# Designing a minibinder for NADH-quinone oxidoreductase subunit C

This site on bacterial NADH-quinone oxidoreductase subunit C posed a problem of mixed chemistry. Methionines, leucines and aromatic rings lay beside acidic side chains, much of the surface on loops. A binder had to cover the greasy parts without stranding the charged ones away from water.

Target sequence: MTAREILDRIGAEAPSGVVDLSMGIDCPQVVVQKESLIPFMEFLKKDSELAFDLISDVTAVDYADTRTPRFDVVYHIFSLKNNERIRVKVPVGEGEAVDSVTFLWRGAEWLEREVYDMFGIPFNNHPDLRRILMPEDYKYYPLRKEFPLEGIED

Starting binder, 93 residues: SKELFKEVREVLKSILKIVKNRNSDGDSEEIREKIREAARLLIKLEMEDMDEDDREEFRRFVKAFRLLMKIMINPNGDKKGLIEEVEEILYSN

Folding the sequences together gives this model.
Amino acid sequence: MTAREILDRIGAEAPSGVVDLSMGIDCPQVVVQKESLIPFMEFLKKDSELAFDLISDVTAVDYADTRTPRFDVVYHIFSLKNNERIRVKVPVGEGEAVDSVTFLWRGAEWLEREVYDMFGIPFNNHPDLRRILMPEDYKYYPLRKEFPLEGIED
Amino acid sequence: SKELFKEVREVLKSILKIVKNRNSDGDSEEIREKIREAARLLIKLEMEDMDEDDREEFRRFVKAFRLLMKIMINPNGDKKGLIEEVEEILYSN
């Protein structure tokens, strides 16, 4: 399937909770409500034509000064069958959690922990959610926009 | 891998330079991108099989990363000792 055919199939067949579908500059892009994330991700992996079987990235974006919800959690998933990548964005508010996708892609395990460690976004049902680089009781999240230069209190 | 250790060292050195040059109005997005890069590289190293010498070097770089974060959250504190400690890690053979 081409990138356009992938978007068309998602538009026709995906579970509810898709907020936006677009052709991004580099790959198809989908925005999904966090409450619908798991049914959507199961669809991406288990649909025999889509077959998104390799997770390549989990990251986050902090919009602190310009948007509510404050964060996007951003996934890049690859279909070997189609030789195509998809970007999935999930809007997440401050103090909110996202369901873990580690049961679908084991490669998500350390990537979700990186997001937790650096942004402070928890992942529900992650098998071992703990910080990697920072001490567990460290009060700050190094990739939040207020961290590097904003006079953060002790 | 030796290549990943070299990359981590260079990114940590870049962060150190930004932190030392507080009088230059450094772009906060620039330092966040370097923190993101350093974190990703360090986590990639943790996922590799490492012998004891490499594991000790990894621990030293994680310590340097943490010291750099500590310097950034204490902008008016005395940073000289922390900077010297990071320099020992990054510039020692």

All structures and binding effects here were computed, and none was measured. Each mutant was built on the best design so far, the incumbent, and compared with it. The swaps were all on the binder, and the partners they touched belonged to the target.

1. I73P changed a loop isoleucine that lay against the target's Tyr140 and Phe147. The swap made predicted binding stronger, and the mutant became the incumbent. Proline kept both partners, while the binder's Met69 gained packing and a backbone hydrogen bond with Tyr138. A stiffer loop may have settled the neighboring helix.

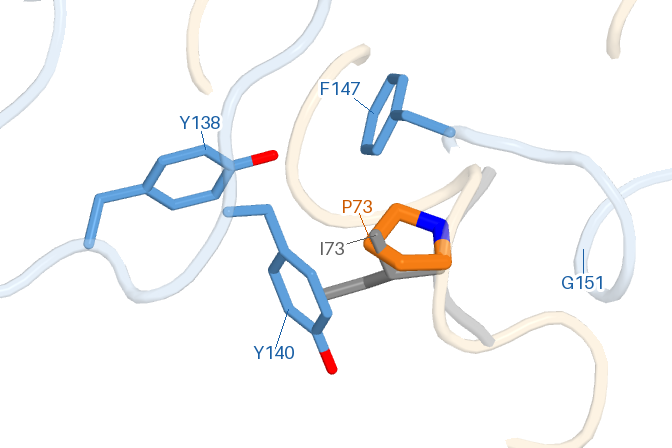
I73P near Tyr138, Tyr140 and Phe147, with the old side chain gray, the new one orange and target residues blue. These views use one predicted model apiece and draw its polar contacts as dashes; the discussion ignores those that don't recur across predictions.

2. R66V replaced a helix 3 arginine that rested on Met134 and Pro135 and hydrogen-bonded to the Leu133 backbone. The computed effect was neutral, so the incumbent stayed. Valine kept the packing without the bond, and the binder's Lys70 reached Tyr138, perhaps compensating.

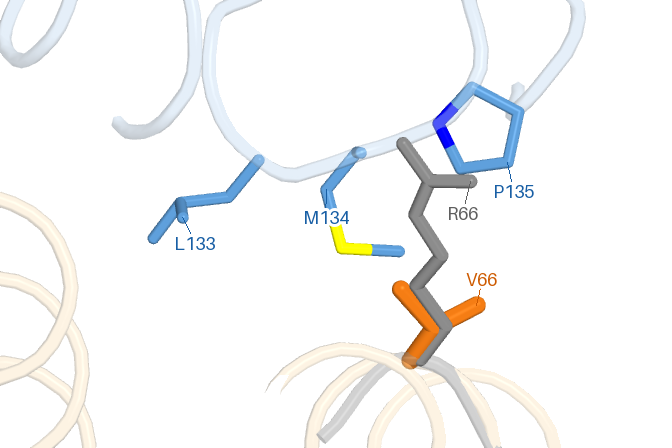
R66V beside the target's Leu133, Met134 and Pro135.

3. S28D, E29T, R32S and R66P came together. Ser28 had grazed Leu149, Glu29 had paired with Lys145, Arg32 had contacted Leu143 and Lys145, and Arg66 had held the Leu133–Pro135 stretch. The predicted hold became far looser, and no reliable arrangement emerged. Losing the Lys145 contacts or putting proline inside a helix could each have contributed.

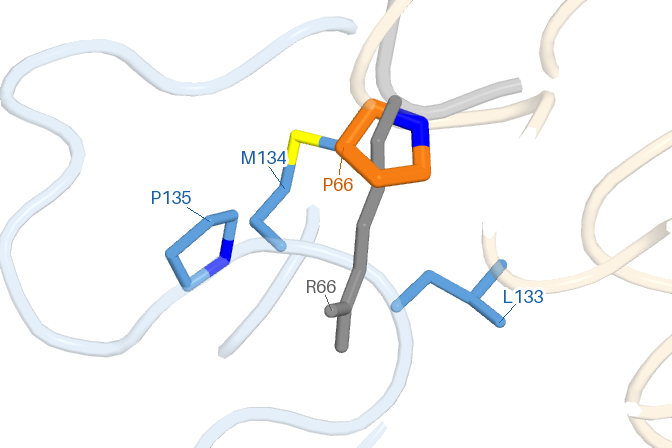
R66P against the target's Leu133, Met134 and Pro135.

4. A39G, R40N, L42V and P75A were combined. Arg40 had formed salt bridges with the target's Asp57 and Glu114, Leu42 had touched Leu133, and Ala39 and Pro75 had made only glancing contacts. The complex was modelled to bind far less tightly. Asn40 offered a backbone hydrogen bond to Glu114 but no salt bridges. That loss was a plausible cause, though glycine could also have weakened the helix.

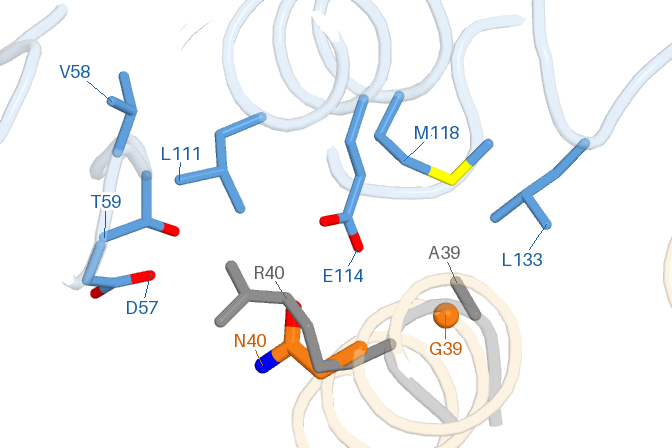
R40N and A39G near the target's Asp57, Glu114, Met118 and Leu133.

5. D25R reversed the charge of a loop residue that brushed Ile152 and Asp154. The mutant was predicted to bind about as well as the incumbent and was not kept. Arginine only skimmed Asp154, apparently too loosely for opposite charges to matter.

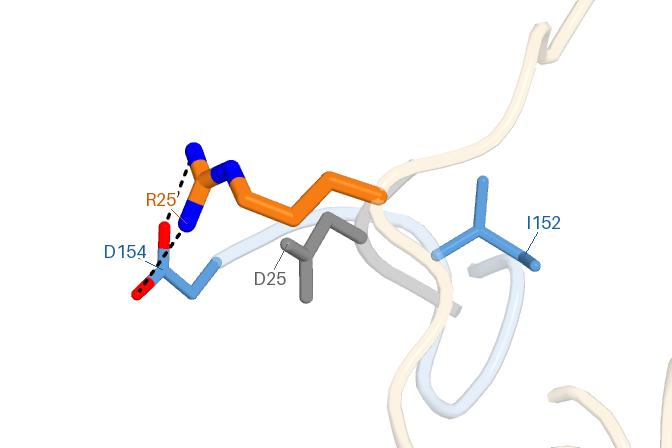
D25R near the target's Ile152 and Asp154.

6. R22M, R36L, F65Y and P73I were made at once. Arg22 had grazed Asp154, Arg36 had contacted Thr59 and Leu143, Phe65 had covered Leu133 and Met134, and Pro73 had met Tyr140 and Phe147. Predicted binding became much weaker. The binder shifted, Leu36 lacked the hydrogen bond to Thr59, and Met69 lost Tyr138. That last change fitted the removal of the proline, but the blame could not be divided.

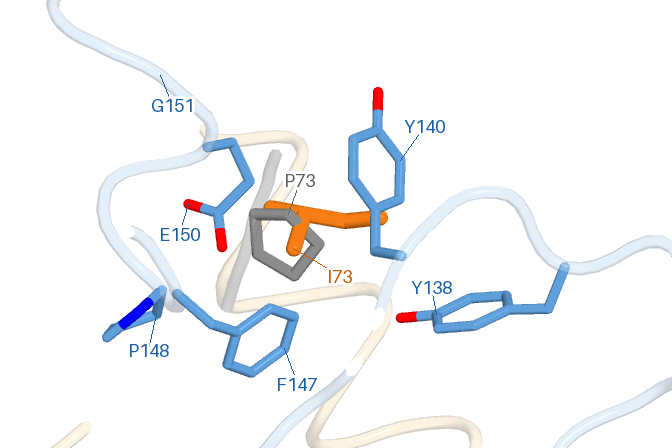
P73I among the target's Tyr138, Tyr140 and Phe147.

7. S24V, D25R, I43T and M72I arrived together. Ser24 and Asp25 had skimmed Ile152 and Asp154, Ile43 had sat against Trp110, Glu114, Ile132 and Leu133, and Met72 had touched Phe147. The computed effect was favorable, and all four swaps passed into the new incumbent. Thr43 gave up Leu133 but hydrogen-bonded to Glu114, Ile72 added Leu149, and the binder's Glu46 reached Ile132. A hydroxyl plausibly suited the acidic neighbor, though no swap could be credited alone.

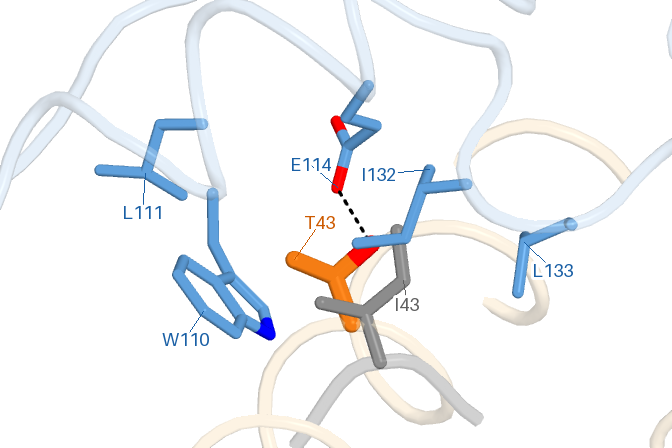
I43T beside the target's Trp110, Glu114, Ile132 and Leu133.

8. K79R altered a helix 4 lysine with no lasting partner. It left the predicted hold as it was, and the incumbent stood. Arginine just reached the target's Glu150, probably too marginally to help.

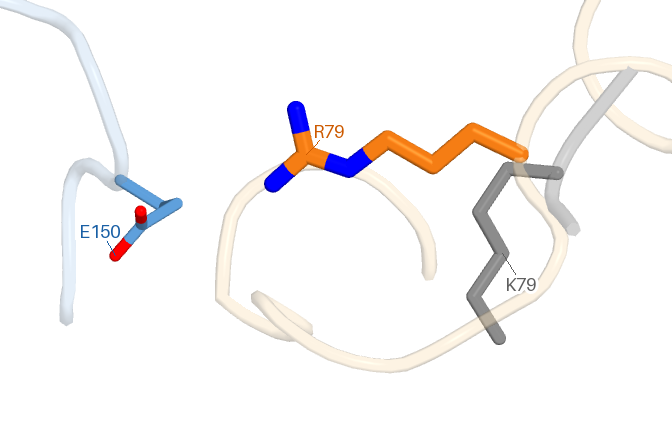
K79R near the target's Glu150.

9. R66V was tried on the newer incumbent, where Arg66 still bonded to the Leu133 backbone and lay on Met134 and Pro135. This complex was predicted to bind less tightly and was dropped. Valine again packed without the bond, and the binder's Glu46 also lost Ile132. Since the swap had been neutral earlier, its cost seemed to depend on the surrounding residues.

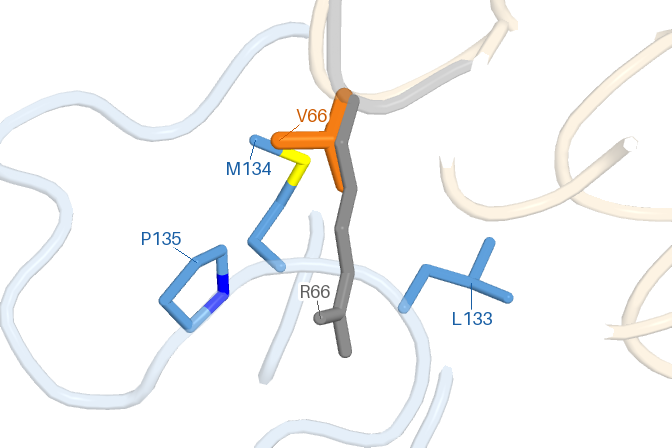
R66V at the target's Leu133, Met134 and Pro135.

10. R36A shortened a helix 2 arginine that hydrogen-bonded to the target's Thr59 and Ala60 backbone and leaned on Leu143. The mutant was expected to bind about as avidly, so the incumbent remained. Alanine retained only Leu143, suggesting that those bonds gained little over bonds to water.

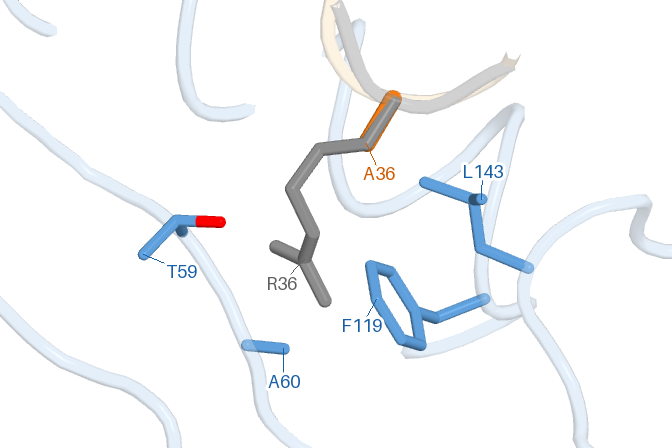
R36A near the target's Thr59, Ala60 and Leu143.

11. R36V, A39R, M47F and K70M were combined. Arg36 had the contacts just described, Ala39 had sat on Met118, Met47 had touched Trp110, and Lys70 had brushed Tyr138. The swaps made predicted binding far weaker. Arg39 formed a salt bridge with Glu114, but the binder's Arg40 lost its backbone bond to the target's Val58 and its packing on Leu111 and Glu114. The bulky newcomer may have crowded its neighbor.

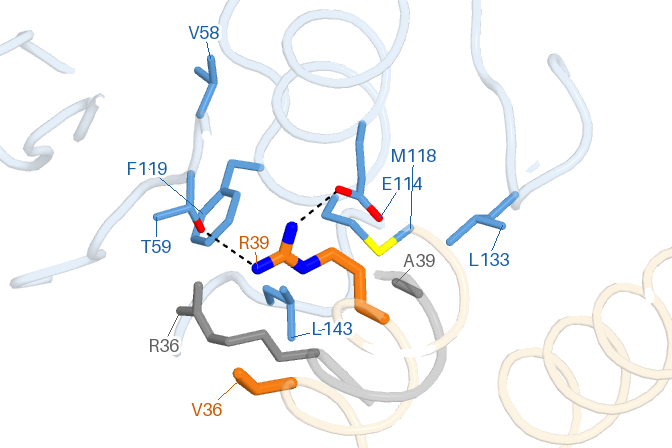
A39R and R36V near the target's Glu114, Met118 and Leu143.

12. N23A trimmed a loop asparagine that lightly touched Gly151 and Glu153. The modelled effect was neutral, and the swap was not retained. Alanine still grazed Gly151, and there had probably been little to lose.

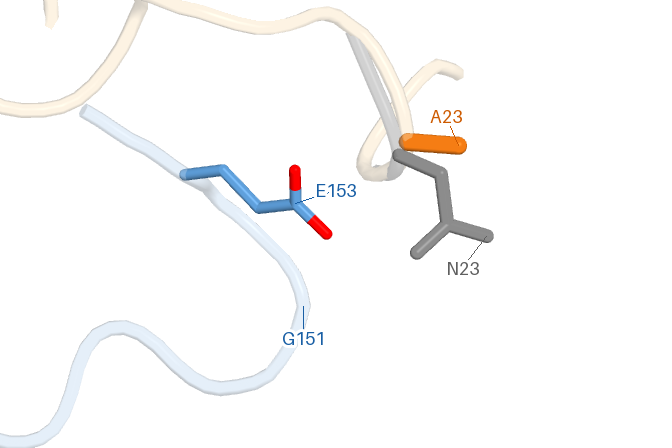
N23A beside the target's Gly151 and Glu153.

13. K44E flipped a helix 2 charge that had no regular contact with the target. The computed hold was essentially unchanged, as was the incumbent. Glutamate found no partner either, and a new contact between the binder's Ser28 and Glu153 brought no evident benefit.

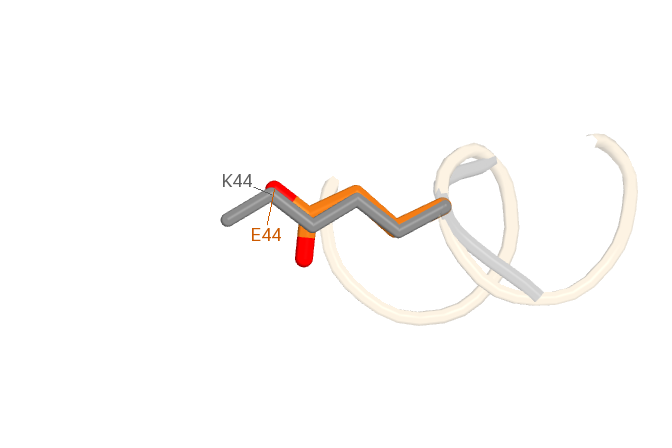
K44E, with no target residue close enough to draw.

14. R36I, A39Q, R66E and I72L changed residues that had touched, respectively, the target's Thr59, Ala60 and Leu143; Met118; Leu133 to Pro135; and Phe147 and Leu149. The complex was predicted to bind much less tightly, and its geometry was uncertain. Glutamine may have been too large at 39, and glutamate could not donate arginine's hydrogen bond, but neither was tested alone.

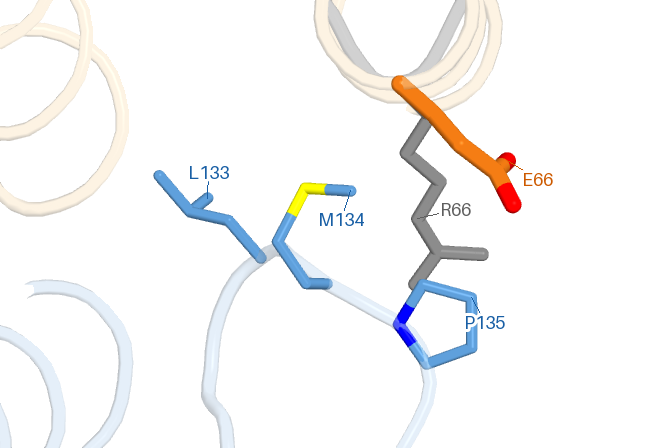
R66E laid onto the earlier design's pose, by the target's Leu133, Met134 and Pro135.

15. I18Y, R32K, R40K and F65E came as a set. Ile18 had touched Ile152, Arg32 had lain along Lys145 and Leu149, Arg40 had bridged the target's Asp57 and Glu114, and Phe65 had covered Met118, Leu133 and Met134. The mutant was expected to bind far less avidly, with no trustworthy placement. A carboxylate on that greasy patch was a likely liability, and lysine may not have reproduced the forked hydrogen bonding of Arg40.

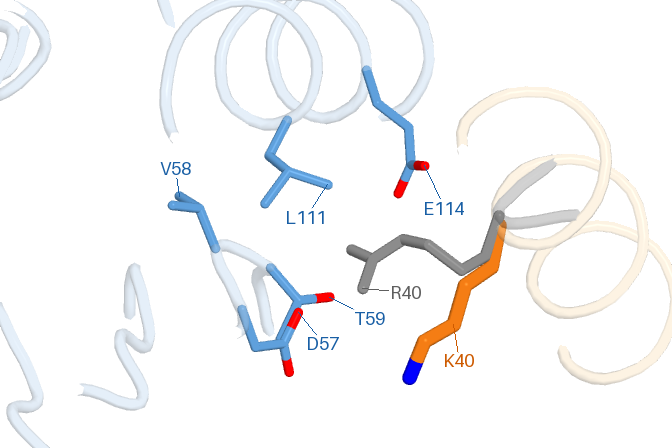
R40K laid onto the earlier design's pose, near the target's Asp57, Val58 and Glu114.

16. I18L, R36E, R40V and F65V again altered the binder's contacts with Ile152, with Thr59 and Leu143, with the acidic pair, and with the Met118 patch. The computed effect was strongly unfavorable, and the model could not settle on a complex. Replacing two positive charges with an acid and a hydrocarbon probably suited this acidic region poorly, while valine would have covered less than Phe65.

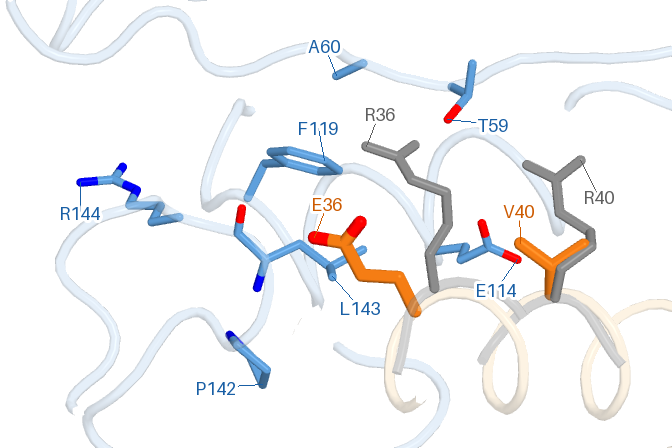
R40V and R36E laid onto the earlier design's pose, near the target's Thr59, Glu114 and Leu143.

17. L4K, G26K, E46L and R66V were made together. Leu4 had no stable partner, Gly26 had skimmed Glu153 and Asp154, Glu46 had touched Trp110 and Ile132, and Arg66 had held Leu133 to Pro135. The predicted hold stayed about the same, and the incumbent was kept. Val66 packed as before, Leu46 contacted Ile132, and the binder's Lys79 reached Gly151. Preserving the Ile132 contact may have offset the earlier cost of R66V.

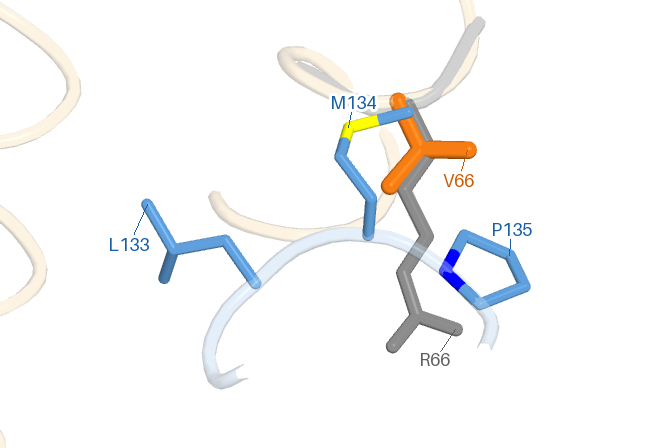
R66V alongside the target's Leu133, Met134 and Pro135.

18. R25A, E46Q, R66K and M69Q were combined. Arg25 had brushed Glu153 and Asp154, Glu46 and Arg66 had the partners just named, and Met69 had nestled among Met134, Tyr138, Pro142 and Phe147. The complex was modelled to bind far less tightly, without a dependable structure. A polar amide in that hydrophobic pocket was the leading suspect, though an unproven one.

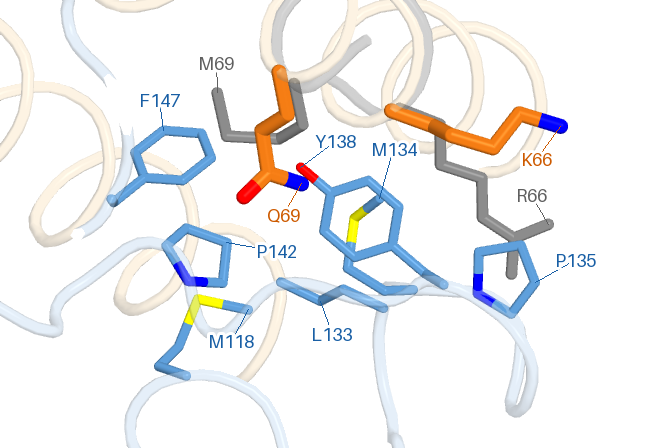
M69Q and R66K laid onto the earlier design's pose, near the target's Met134, Tyr138 and Phe147.

The best design overall was mutant 7, which carried I73P, S24V, D25R, I43T and M72I. It was predicted to bind better than the start, with a confidently modelled interface.

Final binder: SKELFKEVREVLKSILKIVKNRNVRGDSEEIREKIREAARLLTKLEMEDMDEDDREEFRRFVKAFRLLMKIIPNPNGDKKGLIEEVEEILYSN

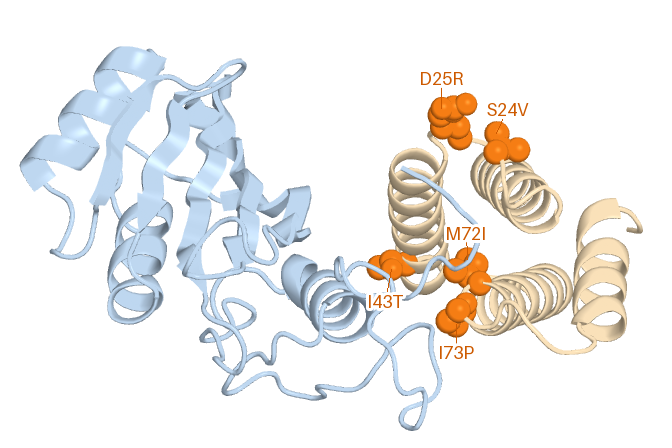
The final complex, with the target pale blue, the binder pale orange and side chains that differ from the start as orange spheres.

For this target, the predictions favored a binder whose second and third helices supplied distinct chemistries. Helix 2 offered Arg40 to the target's Asp57 and Glu114, with a small Ala39 beside it and the Thr43 hydroxyl on Glu114. Helix 3 laid hydrophobic Phe65, Met69 and Ile72 across the target's methionines and rings, from Met118 to Leu149, followed by Pro73 against Tyr140 and Phe147. Arg66 was the safer choice by Leu133, although valine was sometimes tolerated. Single swaps at binder positions 23, 25, 36, 44 and 79 made little difference.

The predictions argued against replacing Arg40, enlarging Ala39, placing polar groups at 65 or 69, or putting proline inside helix 3. Those warnings all came from combined swaps, so they were less certain than the predicted benefit of the loop proline at 73.